# A minibinder against a bacterial TerB family protein

## The starting design and how it sits

The starting design is a helical minibinder of 64 residues, and its target is a bacterial tellurite resistance protein of the TerB family. Every structure and every effect on binding described here is computed, not measured.

Target sequence: MPPLSELGKFKRLAELFVLAMKVNLTITHEQHQMAIYCLTEYGLSEHQAESFLNSGFEKLERGLIRNPELVMQAVADAFRPRDHGYILSQIQAILETQPITEEVQKFFDRCCEYLYHEM

Starting binder: SPKEQWKFWRELYQALRKEAPELLKNPEEGRKKAVKMGRERGLKDFTEEEAKRRLERLARVLGR

Predicted structure:
């Protein structure tokens, strides 16, 4: 279980995963399950992960996520640079459940602008 | 880099998904085969630990 003081960063990560799931406008069961599992890799329960994703989806539905890049920046700020590569692999896992469209490629490239650090 | 390896990861996912029933039957052998599949597709640094993680994700998303 992650500490209560860190739940805010996982809520921001869930928002980013919601954006990844919505890139092609349709969310499949497989994609949704992948996003849930990726959040549980940090020690969240499945119920917590689902709750965070639902909250992110509600924000998107209400137009409260106006700029996806602000979410990418918030995740980059909330997680240590050494964690960014792992987050990119999780975004990759969510996106690769569906065919690689031009929109999928653009979304991933944008995530890399905030989360990839060449050493 | 993740950007340059994106196509190889997508190809690996599709290959693992296609063979998931066999790969998930015996986790130890499945991980070793998954490593081989990734390396054959150009992921030279693909490890058993990464293969384990990807197979665990697959088991979840396919309902086993």
């Amino acid at each position: 279980m992650p500490p209560l003081s860190e739940l805010g960063k996982f809520k921001r990560l869930a928002e980013l995963f919601v954006l990844a799931m919505k890139v092609n406008l349709t969310i499949t069961h497989e994609q949704h399950q992948m996003a849930i599992y990726c959040l549980t890799e940090y020690g969240l329960s499945e119920h917590q992960a689902e709750s965070f994703l639902n909250s992110g989806f509600e924000k998107l539905e209400r137009g409260l996520i106006r700029n996806p890049e602000l979410v990418m920046q918030a995740v980059a700020d909330a997680f240590r640079p050494r964690d960014h590569g792992y987050i990119l692999s999780q975004i990759q896992a969510i996106l690769e459940t569906q065919p690689i469209t031009e929109e999928v490629q653009k979304f991933f490239d944008r995530c890399c602008e905030y989360l990839y650090h060449e050493m | 880099s993740p950007k340059e390896q994106w196509k190889f990861w997508r190809e690996l996912y599709q290959a693992l998904r296609k063979e998931a029933p066999e790969l998930l039957k015996n986790p130890e052998e499945g991980r070793k085969k998954a490593v081989k599949m990734g390396r054959e597709r150009g992921l030279k640094d693909f490890t058993e630990e990464e293969a384990k993680r990807r197979l665990e994700r697959l088991a979840r998303v396919l309902g086993r």

Two binder helices form most of the interface. On helix 1, P2 and W6 lie against a largely hydrophobic target patch around I100, F108 and Y116. Further along, binder R10 hydrogen-bonds to the target backbone, while Y13 and R17 reach target E30. On helix 3, binder R54, R57 and R60 form salt bridges with target E96, E41 and E46, respectively.

Each step changes the parent sequence, the best design up to that point, and is compared with it. All changes are in the binder.

## Salt bridges and the start of helix 1

Step 1 combines P2→G and R57→H, and predicted affinity decreases. In the parent, P2 rests on target F108 and Y116, while R57 lies across target M34 and Y37 to pair with E41. The variant has no reliable pose, so any explanation is an inference: glycine offers no ring to pack, and histidine is shorter than arginine and mostly uncharged.

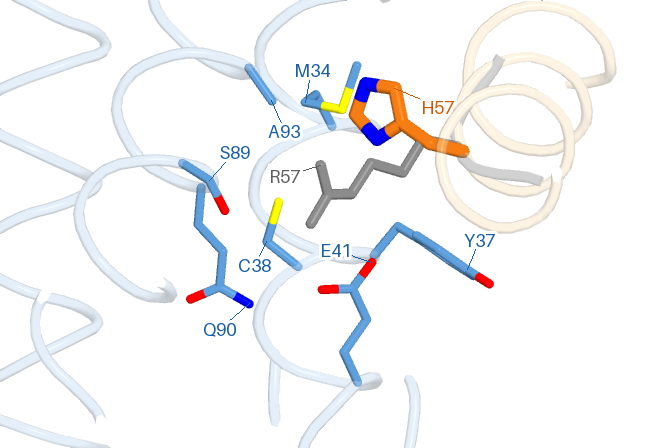
R57→H overlaid on the parent's pose, with the old side chain gray, the new one orange and target residues, including M34, Y37 and E41, blue. Throughout, dashed lines are the polar contacts of just the one model drawn; a bond that most other predictions lack is treated as absent in the text.

Step 2, R17→L with R54→E, lowers predicted affinity. The two arginines form salt bridges with target E30 and E96, respectively. The variant cannot be placed with confidence, but leucine cannot keep the first bridge, and glutamate would probably repel the partner in the second.

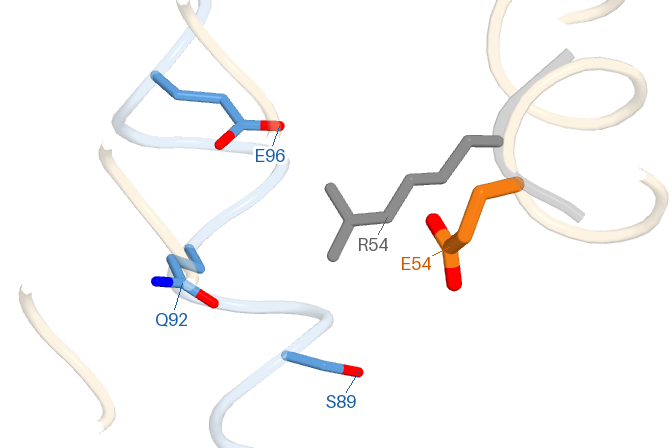
R54→E overlaid on the parent's pose, near target S89, Q92 and E96.

Step 3 makes W9→R and R60→Y, and predicted affinity increases greatly. Position 9 touches target Q92 before and after. Y60 trades the salt bridge with target E46 for a hydrogen bond, keeps the contact with Y37, and adds packing against Q33 and I36. Elsewhere, binder R57 gains a hydrogen bond to target Y86, while helix 1 loses contact with target Y116 and V104. The broader packing of the tyrosine ring is a plausible cause, though the two changes are not separated here. Both enter the parent sequence.

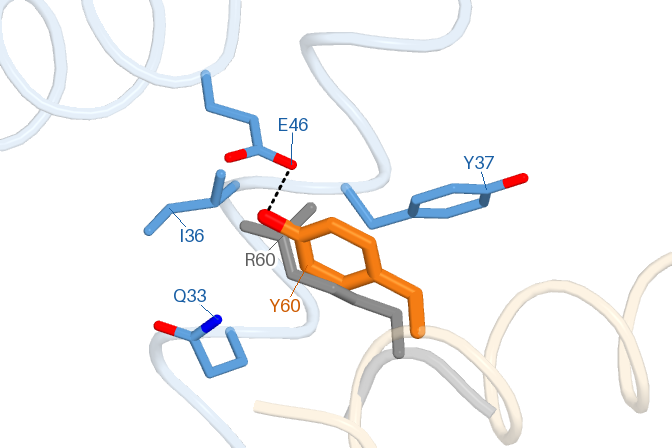
R60→Y beside target Q33, I36, Y37 and E46.

With K3→R and R64→Q in step 4, predicted affinity increases. Position 3 moves its contact from target Q105 to C112. R64 had touched target H29 and Q33 and paired with E46, whereas Q64 makes no lasting contact. Binder P2 now packs against target F108 and Y116 and gains a backbone hydrogen bond with Q92, while binder R57 loses its bond to target Y86. Better seating of the start of helix 1 may outweigh the losses. Both changes carry forward.

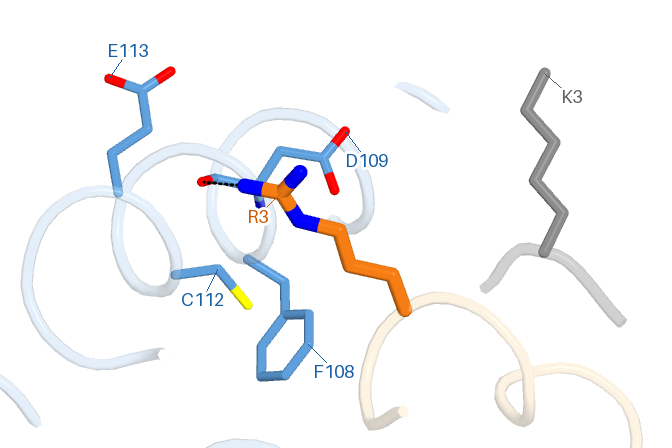
K3→R near target F108, D109, C112 and E113, with the old binder overlaid on the new pose.

Step 5 pairs R3→V with R9→Y, and predicted affinity decreases sharply. In the parent, R3 touches target C112 and R9 hydrogen-bonds to target Q92. No dependable pose shows what replaces these contacts. Valine may lack the necessary reach, and removing two positive charges may be costly on this acidic surface.

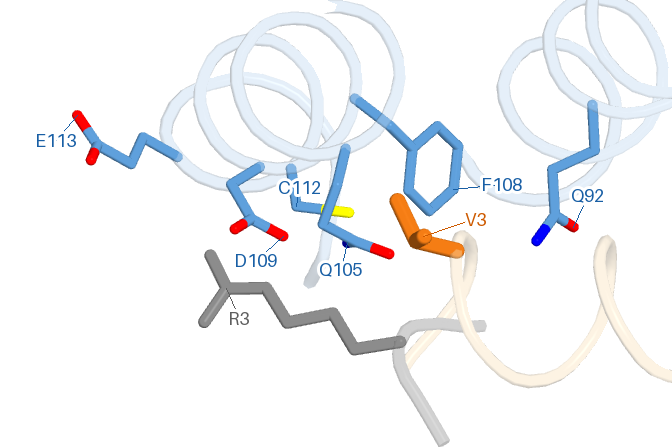
R3→V overlaid on the parent's pose, near target Q105, F108, D109 and C112.

## The patches around target M34 and I100

Step 6 brings R57→F and V61→A, with a large decrease in predicted affinity. Both parent residues touch target M34; R57 also pairs with target E41, and V61 lies against E30 and Q33. The variant's placement is uncertain, but phenylalanine cannot form the salt bridge, and alanine would cover less surface than valine.

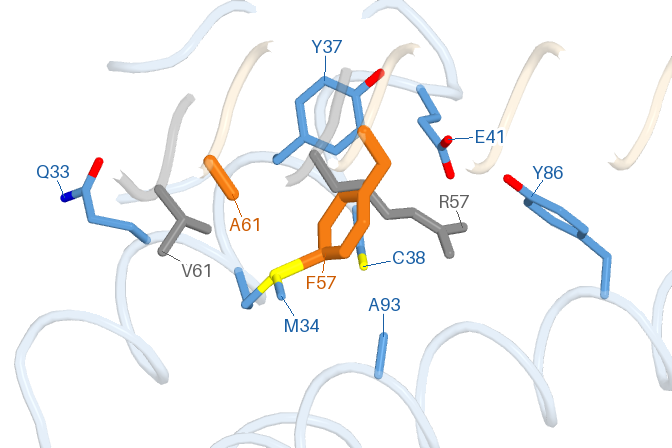
R57→F and V61→A with target Q33, M34, Y37, E41 and Y86.

In step 7, W6→L alone increases predicted affinity. Tryptophan contacts target Q92, L95, I100 and F108 and hydrogen-bonds to Q105. Leucine keeps only Q92, I100 and F108, but binder R3 picks up a backbone hydrogen bond with target Q105, and binder R57 regains its bond to target Y86. The smaller hydrophobic side chain may let the rest of the binder settle better, so a residue's own contacts are an incomplete guide to its value. L6 joins the parent sequence.

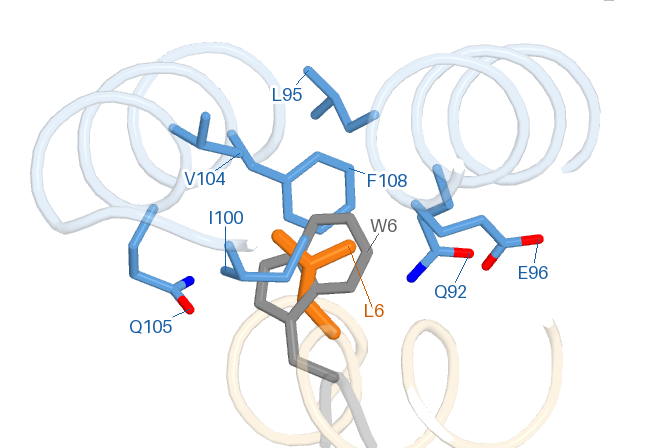
W6→L among target Q92, L95, I100, Q105 and F108.

Step 8 introduces R54→D and V61→D, and predicted affinity decreases steeply. R54 pairs with target E96 in the parent, and V61 sits against target E30, Q33 and M34. There is no trustworthy pose for the variant, but each aspartate would land near a target glutamate, making repulsion a likely contributor.

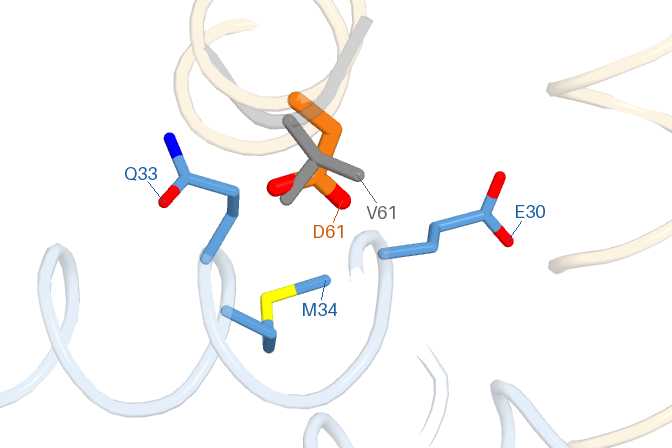
V61→D overlaid on the parent's pose, beside target E30, Q33 and M34.

## The faces around target E96 and Y37

Y13→K and Y60→S make up step 9, where predicted affinity decreases greatly. In the parent, Y13 hydrogen-bonds to target E30 and lies against E96 and T97, while Y60 covers target Q33, Y37 and E46. The variant adopts a different pose, in which K13 pairs with target E118 and bonds to the backbone of L115 and Y116, and S60 has no stable partner. The new salt bridge thus comes with the loss of the original arrangement, which one or both rings probably help to hold.

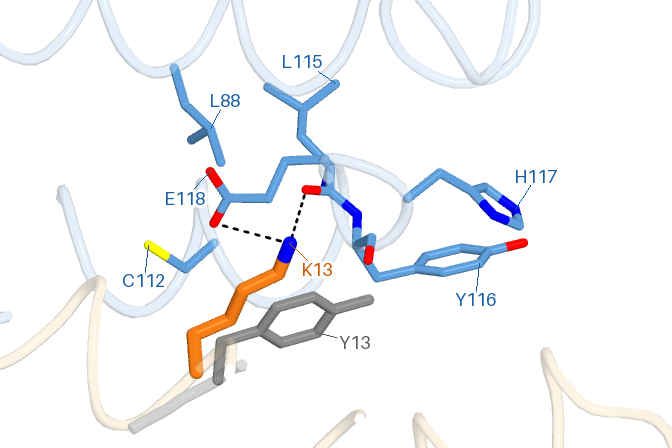
Y13→K near target C112, L115, Y116 and E118, with the old binder overlaid on the new pose.

Step 10, R10→W with L62→F, gives a large decrease in predicted affinity. R10 hydrogen-bonds to the backbone of target E96 and T97 and runs along the loop from Q98 to I100, whereas L62 only grazes target E30. The variant has no reliable pose. Tryptophan is unlikely to reproduce arginine's bonds, though the added bulk at position 62 could also matter.

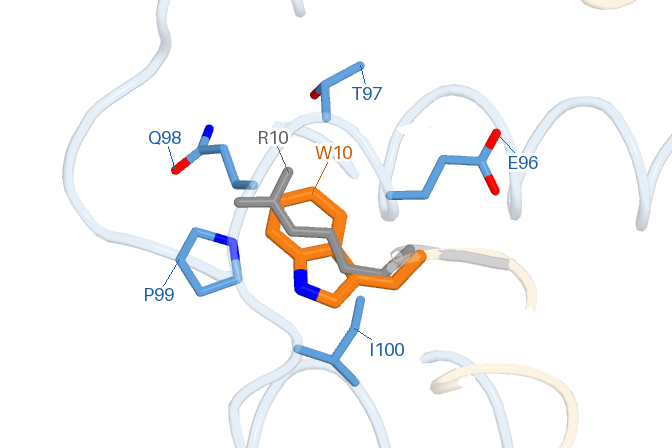
R10→W overlaid on the parent's pose, along target E96 to I100.

Step 11 changes R9→T and R10→I, and predicted affinity decreases strongly. T9 keeps the contact with target Q92 and adds a hydrogen bond to E96. I10 still touches target E96 and I100, but its side chain cannot bond to the backbone. Binder P2 also loses its bond with target Q92, and binder L6 leaves target I100. Together with step 10, this suggests that R10 is a polar anchor, although neither step isolates it.

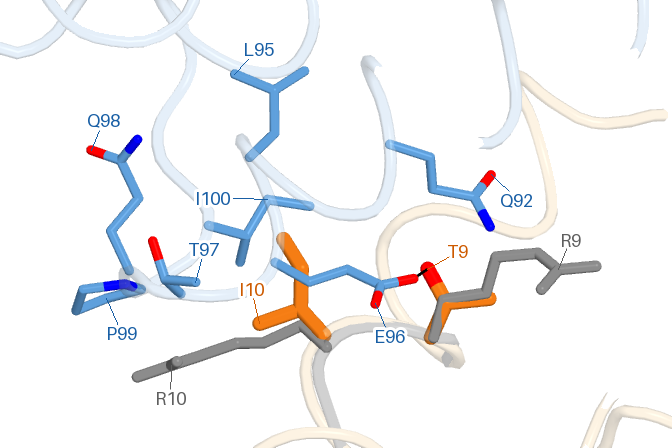
R10→I and R9→T with target Q92, E96, T97 and I100.

The single change in step 12, Y60→L, sharply decreases predicted affinity. Leucine retains target Y37 but loses Q33 and E46. Hydrophobicity alone appears insufficient here: tyrosine offers both a broad ring and a polar tip to a surface that mixes aromatic and polar groups.

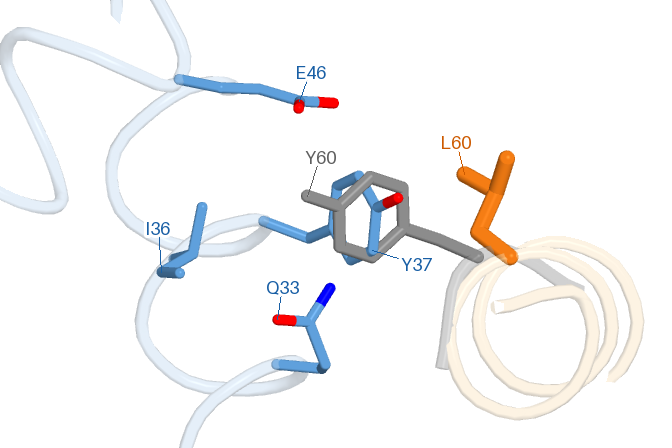
Y60→L beside target Q33, I36, Y37 and E46.

## Helix 1 near target I100, and the helix 3 arginines

In step 13, L6→A and R53→N together cause a large decrease in predicted affinity. A6 loses target Q92 and F108 and hardly reaches I100, while N53 keeps only a trace of the contact with target Y86. Binder R3 gains packing on target Q105, but binder P2 loses target Q92, F108 and Y116. Alanine may be too small to seat this end of the helix.

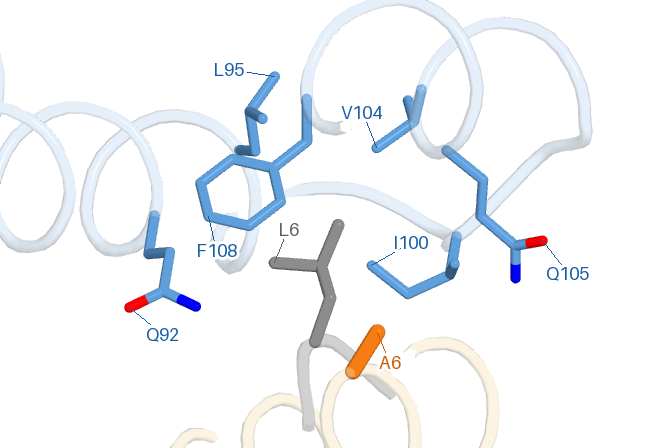
L6→A among target Q92, I100, Q105 and F108.

Step 14 makes K7→P, and predicted affinity decreases greatly. K7 touches only target I100; P7 has no persistent contact, and the binder takes a different pose. Proline lacks the backbone NH that a helix uses for hydrogen bonding. It is tolerated at the start of a helix, as with P2, but probably distorts the helix this far in.

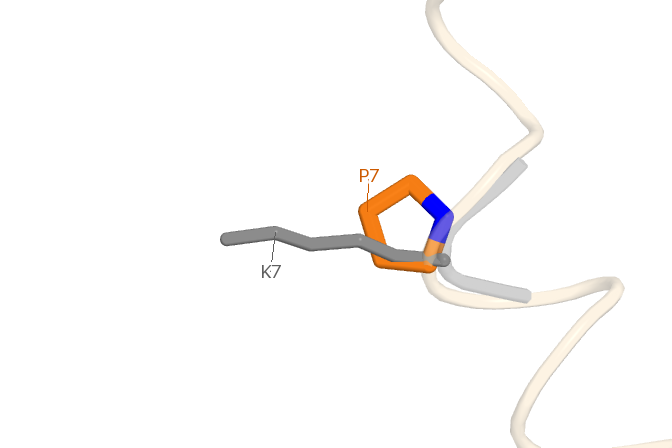
K7→P, with the old binder overlaid on the new pose and no target residue near enough to draw.

With L6→V and R54→E in step 15, predicted affinity decreases steeply. V6 keeps target I100 and F108 but loses Q92, and E54 places a negative charge beside target E96 in place of a salt bridge. Binder P2 and R3 lose their backbone hydrogen bonds, and their new contacts, including a salt bridge from R3 to target E102, apparently do not compensate. Repulsion at position 54 fits steps 2 and 8 too, though a second change is present each time.

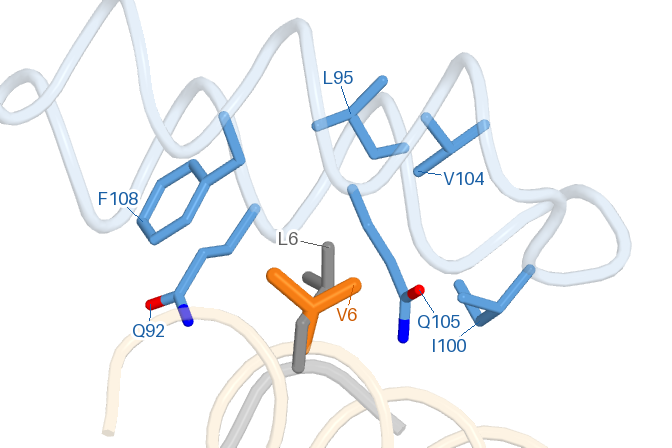
L6→V among target Q92, I100, Q105 and F108.

Step 16 combines K7→R and R57→I, and the decrease in predicted affinity is large. In the parent, K7 touches target I100, while R57 spans target M34 and Y37 and bonds to E41 and Y86. No dependable pose shows the new contacts. Arginine preserves the charge at position 7, so the loss of reach and charge at position 57 seems the likelier cause.

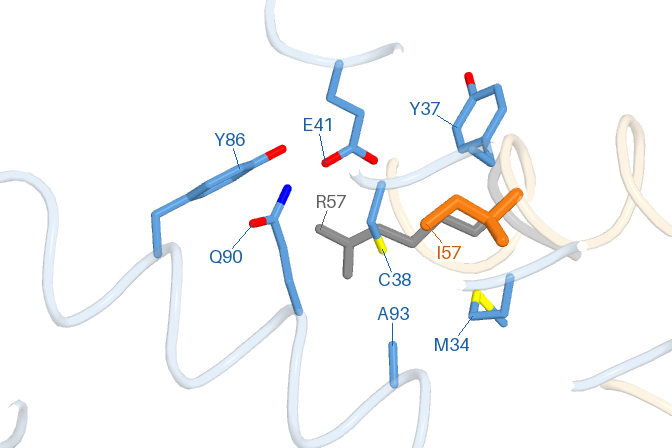
R57→I overlaid on the parent's pose, near target M34, Y37, E41 and Y86.

## The whole interface

The best design is the one from step 7, carrying K3→R, W6→L, W9→R, R60→Y and R64→Q. Its predicted affinity is far above that of the starting design, and its interface is modelled with confidence.

Final binder: SPREQLKFRRELYQALRKEAPELLKNPEEGRKKAVKMGRERGLKDFTEEEAKRRLERLAYVLGQ

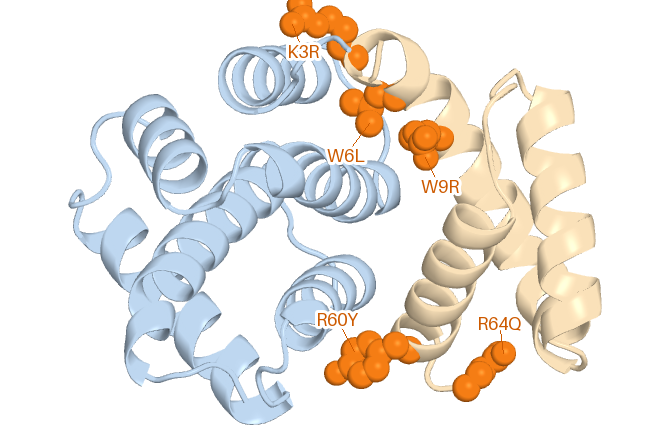
The final complex, with the target pale blue, the binder pale orange and the side chains that differ from the start as orange spheres.

The predictions favor an unbroken helix 1 with a medium-sized hydrophobic residue at position 6, against target Q92, I100 and F108. Leucine outperforms tryptophan there, while alanine and valine appear only in poorer double changes. On helix 3, they favor tyrosine at position 60, spanning target Q33, Y37 and E46.

Paired changes point less directly to long, positive binder side chains: R10 for the target backbone at E96 and T97, R54 for target E96, R57 for target E41 and Y86, and possibly R3 and R17 for target D109 and E30. Binder P2, Y13 and V61 supply the surrounding packing. The predictions argue against acidic residues facing the target's glutamates, uncharged replacements for the anchoring arginines, smaller side chains at position 60, and proline within helix 1 beyond its first turn.